User: What is the target, and where does the antibody meet it?

Reply: It is a DUF3718 domain-containing protein from unclassified Colwelliaceae, possibly a single domain of it. The site is mostly helical, with adjoining loops, and mixes hydrophobic, aromatic and polar side chains. All the complexes here are computer models, so every binding outcome is a prediction rather than a measurement.

User: These are the starting sequences.

Target: MKFTKLSIIALLIGISPATFASQYKFVASDDHPLTKVCVAAVQDNLLRYTRTVKNNGFTYQVIANHLKCNEQNIADFAYSYNSLRTAKFINAYKKNPVSFTEIAQYVPADKAQDIVVIKVSSR

Antibody Fv: VH: QVQLVESGGGVVQPGRSLRLSCAASGFTFSDYYMHWVRQAPGKGLEWVALIEYKAGDKYYSDSVKGRFTISRDNSKNTLYLQLKSLRPDDTAVYYCVGWNGSYPEGEFHHWGQGTLVTVSS VL: DIQMTQSPSSLSASIGDRVTITCRASRHIYNALNWYQHKPGRAPKLLIYEASSLQAGVPSRFSGSGSGTDFTFTISSLQPEDFATYYCQQYFYAKFAFGGGTKVDIK

Computed backbone of the complex, before any changes:
Amino acid sequence: MKFTKLSIIALLIGISPATFASQYKFVASDDHPLTKVCVAAVQDNLLRYTRTVKNNGFTYQVIANHLKCNEQNIADFAYSYNSLRTAKFINAYKKNPVSFTEIAQYVPADKAQDIVVIKVSSR
Amino acid sequence: QVQLVESGGGVVQPGRSLRLSCAASGFTFSDYYMHWVRQAPGKGLEWVALIEYKAGDKYYSDSVKGRFTISRDNSKNTLYLQLKSLRPDDTAVYYCVGWNGSYPEGEFHHWGQGTLVTVSS
Amino acid sequence: DIQMTQSPSSLSASIGDRVTITCRASRHIYNALNWYQHKPGRAPKLLIYEASSLQAGVPSRFSGSGSGTDFTFTISSLQPEDFATYYCQQYFYAKFAFGGGTKVDIK
């Protein structure tokens, strides 16, 4: 899958900021260790991700190549929620790495009311 | 040509220590997960330890945890196993095993021929 | 720790027979399972990886199937050179585990 690099000089702010800086609340569908890994993958916190994988007894390679989160490979799942550092880390452990297009990031205006709840499943 | 050559085995008394080495050649050692696997006489294969290739995480079977230490020196293409507080049930052939680091379940496995450790009085 | 229960522990079969070996994991391991052949005096040889993928250079009479917790290894037509002990081995959890092995004797 290829995503077009979006060079947003913000072409006039307010166009589609949620696409790249949306406020998400991730809710685990269960307490399974693999679901915890899926949740960690979308928080764009590489230290938390790596600790979660290791503390639950997995290797990075096994997770990158076997785990699906919301029916997506975990790297694609992380990328789809703008967890770019974690997505790149996971992708580097895949048998067939994919190319991610870099996305310019900006802070959304005070859009706390725009929180989107995402239910996360490791199946 | 991929080669894994184990050394350092021998006959030792209970409670003593040994250091096993595994010299690797013919592949990019620093990209491989490295393992020790053993087989006691008349018994099956038993996984012993694993070390991640970025000099990172180490994992041990419960039978050796606290007594054995796995390590590697990527600059020398060498894997080590330090065996302490040896018991007679540690008697086995010890195999060095390499798994491709990009594909740990991977399509290529390399096994050494083993080195015998005998623990007896 | 994950346990791998392999059965049978031994079997005897004639040349040409179909041989089936099973392996059960105590926890879900997806398809992260290998099958090895071990002959006396030699290092173990990988036959099947990812539960069902045939390693390069391995004859097509060897096959594997299953996922999750229940796995099957099959030799479709036993040959004289297939006398060996066979092991399953999981790698989904970092603490790897082998099954107890199945010794195949040819009669």

How are the residues named?

Reply: Numbering runs sequentially along each chain. Binder residues carry VH or VL, and all others belong to the target.

User: What happens with VL Tyr93→Ser?

Reply: This CDR-L3 tyrosine rests against Phe58. The mutant is predicted to bind far worse than the starting design, and the model cannot place it reliably on the target. Serine is probably too small and polar to replace the contact between aromatic rings.

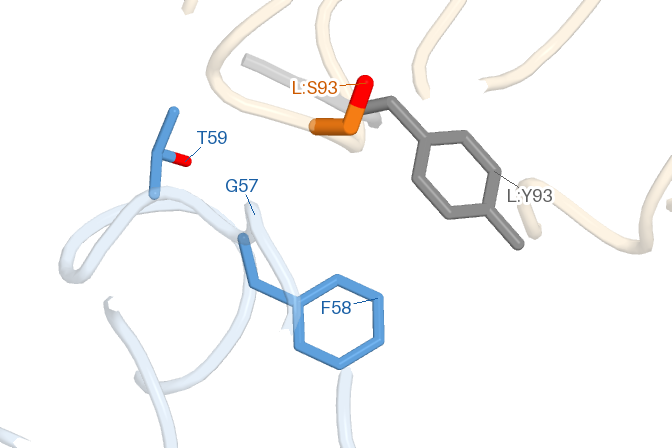
VL Tyr93→Ser beside target Gly57, Phe58 and Thr59, with the old side chain gray, the new one orange and target residues blue. Only one of the repeated predictions is pictured each time, with dashes for its possible hydrogen bonds; the text goes by what most predictions agree on, which may be fewer bonds.

User: And VH Tyr103→Asp?

Reply: In CDR-H3, this tyrosine lies against Lys95 and hydrogen-bonds to its backbone. Predicted binding is about the same. Aspartate keeps no consistent contact with the target, which suggests that the tyrosine's interactions are dispensable.

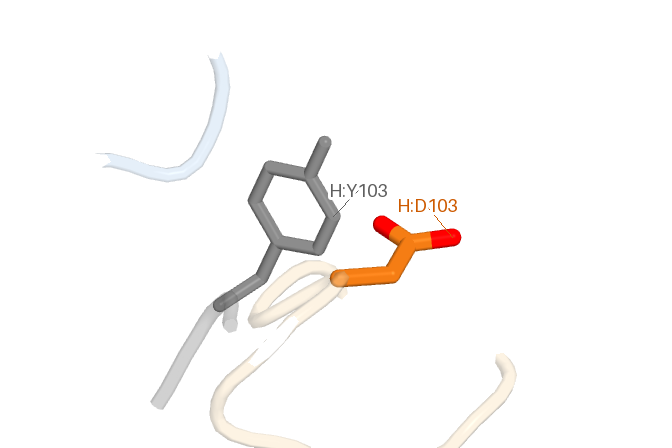
VH Tyr103→Asp, with the old binder overlaid on the new pose and no target residue near enough to draw.

User: What about VH Asp57→Lys, in CDR-H2?

Reply: The aspartate sits against Lys54 and forms a salt bridge with it. With the charge reversed, the design is predicted to bind much worse, and its placement becomes uncertain. Repulsion between the two lysines is a likely cause.

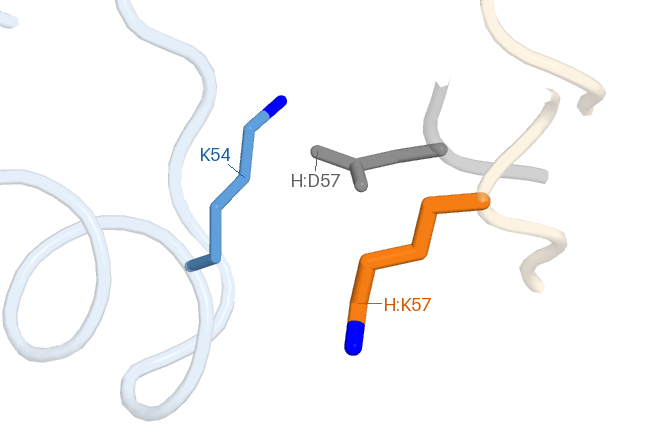
VH Asp57→Lys next to target Lys54.

User: How does VL Tyr91→Leu fare?

Reply: This CDR-L3 tyrosine only grazes Val62 and His66. The mutant is predicted to bind about as well as the start. Leucine just brushes Val62, while VH Glu52 gains contact and a hydrogen bond with target Tyr93. The original ring seems to contribute little directly.

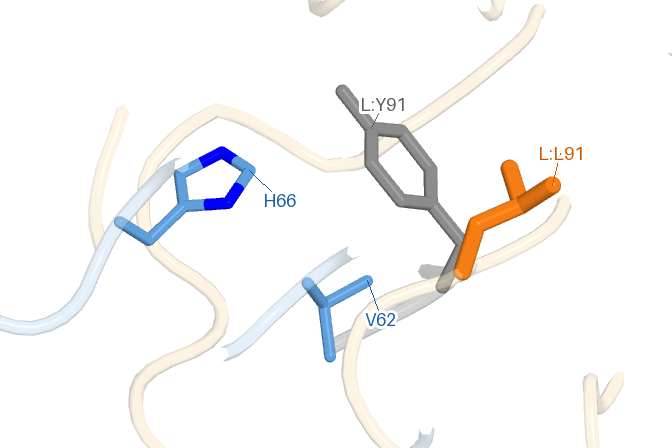
VL Tyr91→Leu near target Val62 and His66.

User: And VL Tyr91→Gln?

Reply: Replacing the same lightly touching tyrosine leaves predicted binding essentially unchanged. Glutamine skims Val62. VH Glu52 and the backbone of VH Ala55 hydrogen-bond to target Tyr93, and VH Asp57 leaves Lys54 to lie against Tyr60. That salt bridge thus appears expendable, at least when other contacts form.

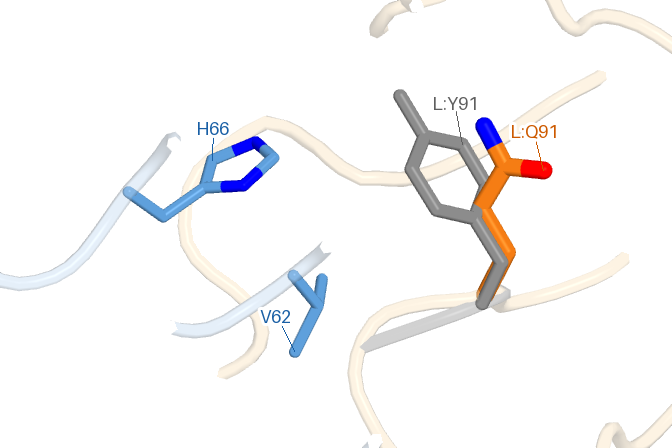
VL Tyr91→Gln near target Val62 and His66.

User: What does VL Tyr91→Phe do?

Reply: It removes only the hydroxyl from the ring bordering Val62 and His66. This mutant is predicted to bind far worse, with no dependable placement. The contacts do not explain why, since leucine and glutamine also lack that hydroxyl.

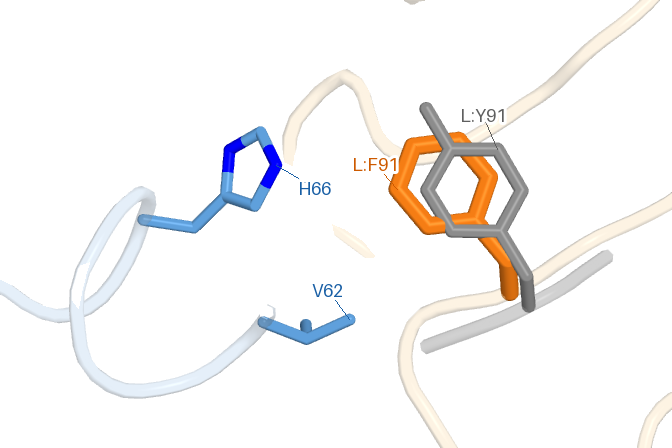
VL Tyr91→Phe near target Val62 and His66.

User: And VL Tyr91→Ile?

Reply: Here a branched side chain replaces the tyrosine at the fringe of Val62 and His66, and predicted binding holds level. Isoleucine hardly reaches Val62. VH Tyr33 gains a hydrogen bond to the Gln61 backbone, VH Lys54 meets Ala92, and the VH Ala55 backbone bonds to target Tyr93, while the VH Asp57 salt bridge disappears. These shifts may offset one another. The start remains the best design so far.

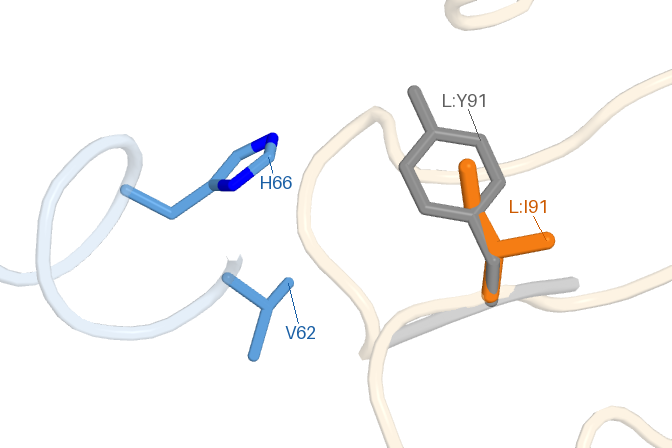
VL Tyr91→Ile near target Val62 and His66.

User: What comes of VH Gly101→Leu?

Reply: This CDR-H3 glycine hydrogen-bonds to Gln61 through its backbone. The mutant is predicted to bind better and becomes the best design so far. Leucine keeps the bond and lays its side chain against Gln61, and VH Glu52 gains a hydrogen bond to target Tyr93. The likely benefit is filling space that glycine leaves empty.

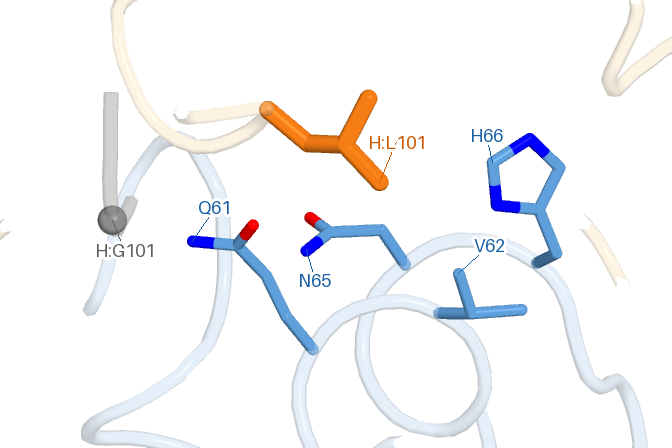
VH Gly101→Leu among target Gln61, Val62, Asn65 and His66, with the old binder overlaid on the new pose.

User: How about VL Phe92→Tyr on that design?

Reply: The CDR-L3 phenylalanine nestles among Leu34, Phe58, Val62 and His66. Adding a hydroxyl gives a design predicted to bind much worse, and no trustworthy complex emerges. This largely hydrophobic pocket may lack either the room or a partner for the polar group.

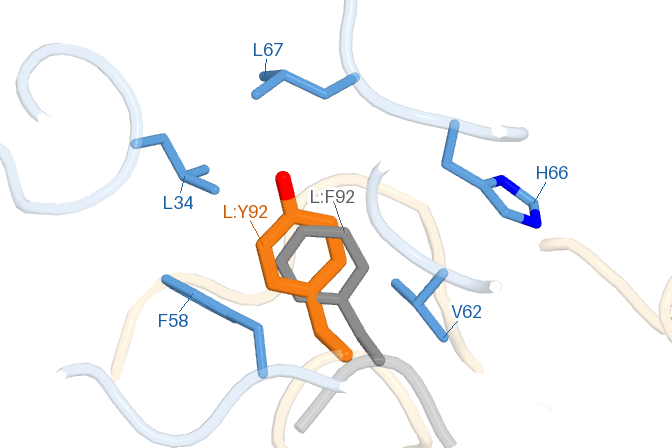
VL Phe92→Tyr among target Leu34, Phe58, Val62, His66 and Leu67.

User: And VL Ala32→Leu?

Reply: In CDR-L1, this alanine makes only glancing contact with His66. The leucine version is predicted to bind better, so it is carried forward along with VH Leu101. Leucine presses against His66, and VH Ser102 gains a hydrogen bond to Asn65, although VL Phe92 loses contact with Val62. The longer side chain plausibly covers a histidine ring that alanine can scarcely reach.

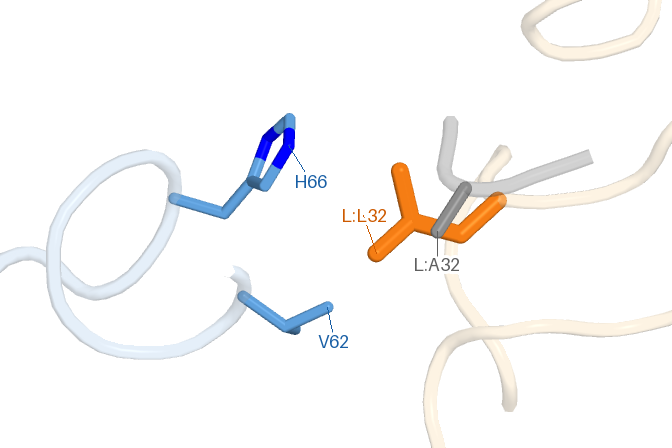
VL Ala32→Leu beside target Val62 and His66.

User: What is the effect of VH Ala55→Val?

Reply: This CDR-H2 alanine just brushes Tyr60. With valine the design is predicted to bind better, making it the best design so far. Valine sits against both Tyr60 and Phe89, so its extra methyl groups probably help by burying aromatic surface.

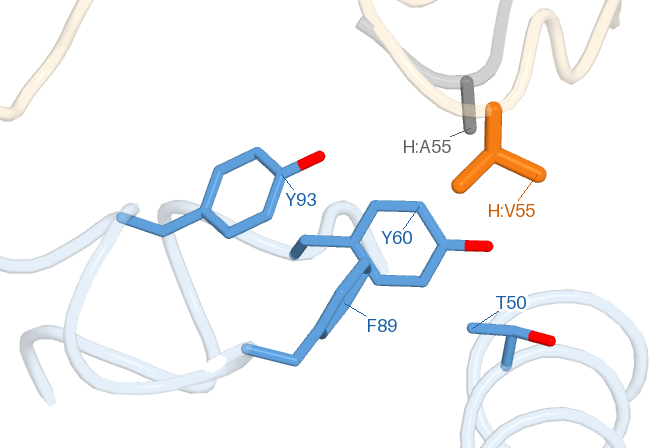
VH Ala55→Val among target Thr50, Tyr60, Phe89 and Tyr93.

User: What about VL Tyr30→His?

Reply: In the best design so far, this CDR-L1 tyrosine leans on Leu34. Predicted binding shows no real change, and tyrosine stays. Histidine makes only faint contact with Leu34, suggesting that little depends on close packing from this position.

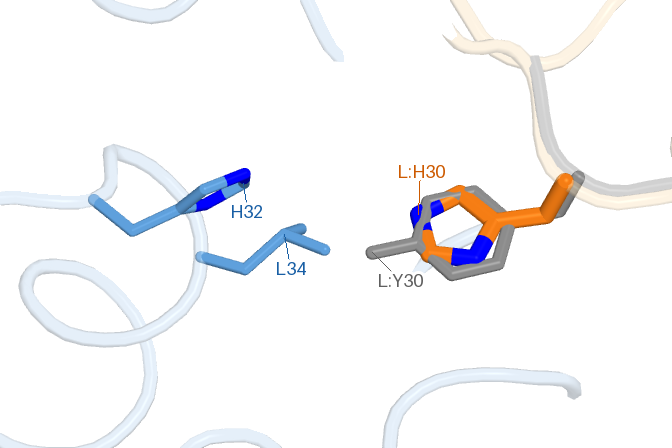
VL Tyr30→His near target His32 and Leu34.

User: And VL Phe92→Val?

Reply: The phenylalanine now contacts Leu34 and Phe58. The mutant is predicted to bind far worse. Valine still meets Phe58 but misses Leu34, and VL Ala94 loses its contact with Phe58. VH Tyr33 gains a hydrogen bond to the Gln61 backbone and VH Asp57 a salt bridge to Lys54, evidently without compensating. Taken with the tyrosine result, this suggests that the pocket needs a large, nonpolar side chain that fits closely.

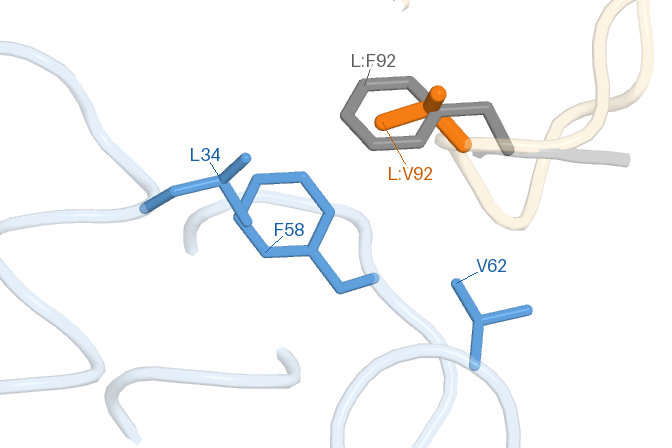
VL Phe92→Val beside target Leu34, Phe58 and Val62.

User: How does VH Tyr59→Phe turn out?

Reply: This CDR-H2 tyrosine lies along target Lys54 and hydrogen-bonds to the backbones of Lys54 and Phe58. The mutant is predicted to bind about equally well and is not kept. Phenylalanine loses those bonds but contacts Lys54 and Gly57, while VH Ser102 lets go of Asn65 and Lys95. The hydroxyl appears optional, perhaps because the ring still covers the target surface.

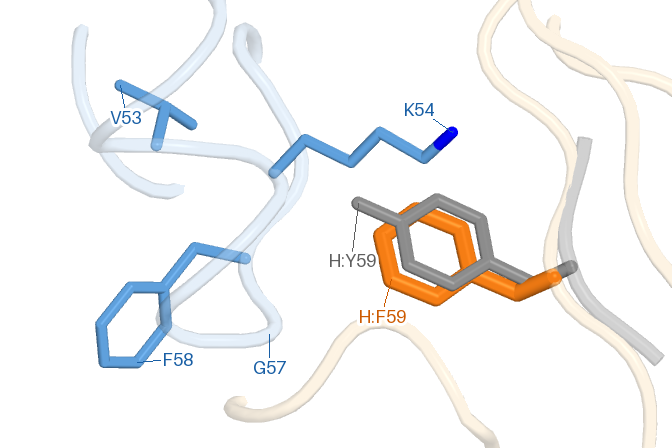
VH Tyr59→Phe near target Val53, Lys54, Gly57 and Phe58.

User: And VH Lys58→Arg?

Reply: This lysine, also in CDR-H2, only skims target Lys54. Predicted binding is much the same, so lysine remains. The arginine's backbone hydrogen-bonds to Lys54, and VH Ser102 loses its bond to Asn65. The substitution keeps the charge and its new bond does not use the side chain, which may explain the small effect.

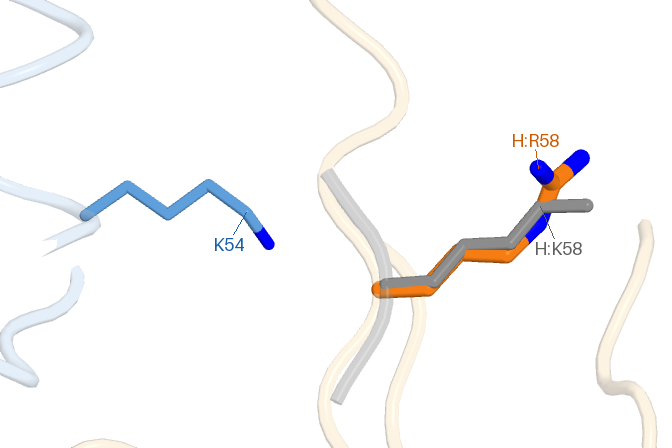
VH Lys58→Arg next to target Lys54.

User: Which design is best overall?

Reply: The one combining VH Gly101→Leu, VL Ala32→Leu and VH Ala55→Val. It is predicted to bind far better than the start, and its interface is modelled with confidence.

Final sequence: VH: QVQLVESGGGVVQPGRSLRLSCAASGFTFSDYYMHWVRQAPGKGLEWVALIEYKVGDKYYSDSVKGRFTISRDNSKNTLYLQLKSLRPDDTAVYYCVGWNLSYPEGEFHHWGQGTLVTVSS VL: DIQMTQSPSSLSASIGDRVTITCRASRHIYNLLNWYQHKPGRAPKLLIYEASSLQAGVPSRFSGSGSGTDFTFTISSLQPEDFATYYCQQYFYAKFAFGGGTKVDIK

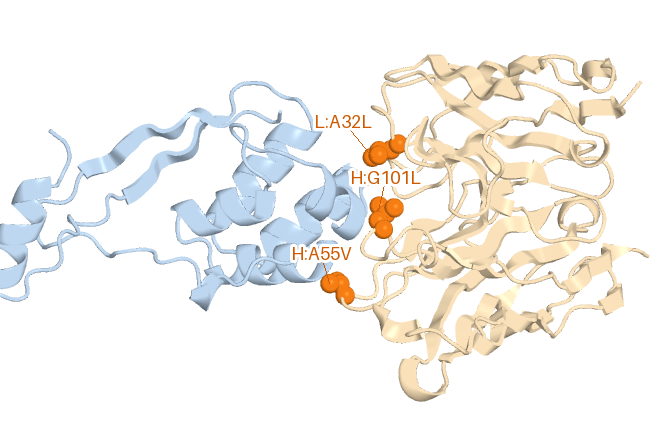
The final complex, with the target pale blue, the binder pale orange and side chains that differ from the start as orange spheres.

User: What does this target want from a binder?

Reply: The predictions favor keeping aromatic rings around Phe58, with phenylalanine at VL 92, which also reaches Leu34, and tyrosine at VL 93. Beside them, VL Ala94 contacts Phe58 and makes a backbone hydrogen bond with Gly57.

They also favor larger aliphatic side chains where small residues leave room: leucine at VH 101 against Gln61 and Val62, leucine at VL 32 against His66, and valine at VH 55 against Tyr60 and Phe89. Polar contacts accompany these in the final model, including VH Glu52 with target Tyr93, VH Asp57 with Tyr60, and VH Asn100 with Gln61, though none is isolated by a substitution.

The predictions tolerate the changes tried at VH 58, 59 and 103 and at VL 30, along with leucine, glutamine or isoleucine at VL 91. They argue against serine at VL 93, tyrosine or valine at VL 92, lysine at VH 57 near target Lys54, and, for unclear reasons, phenylalanine at VL 91.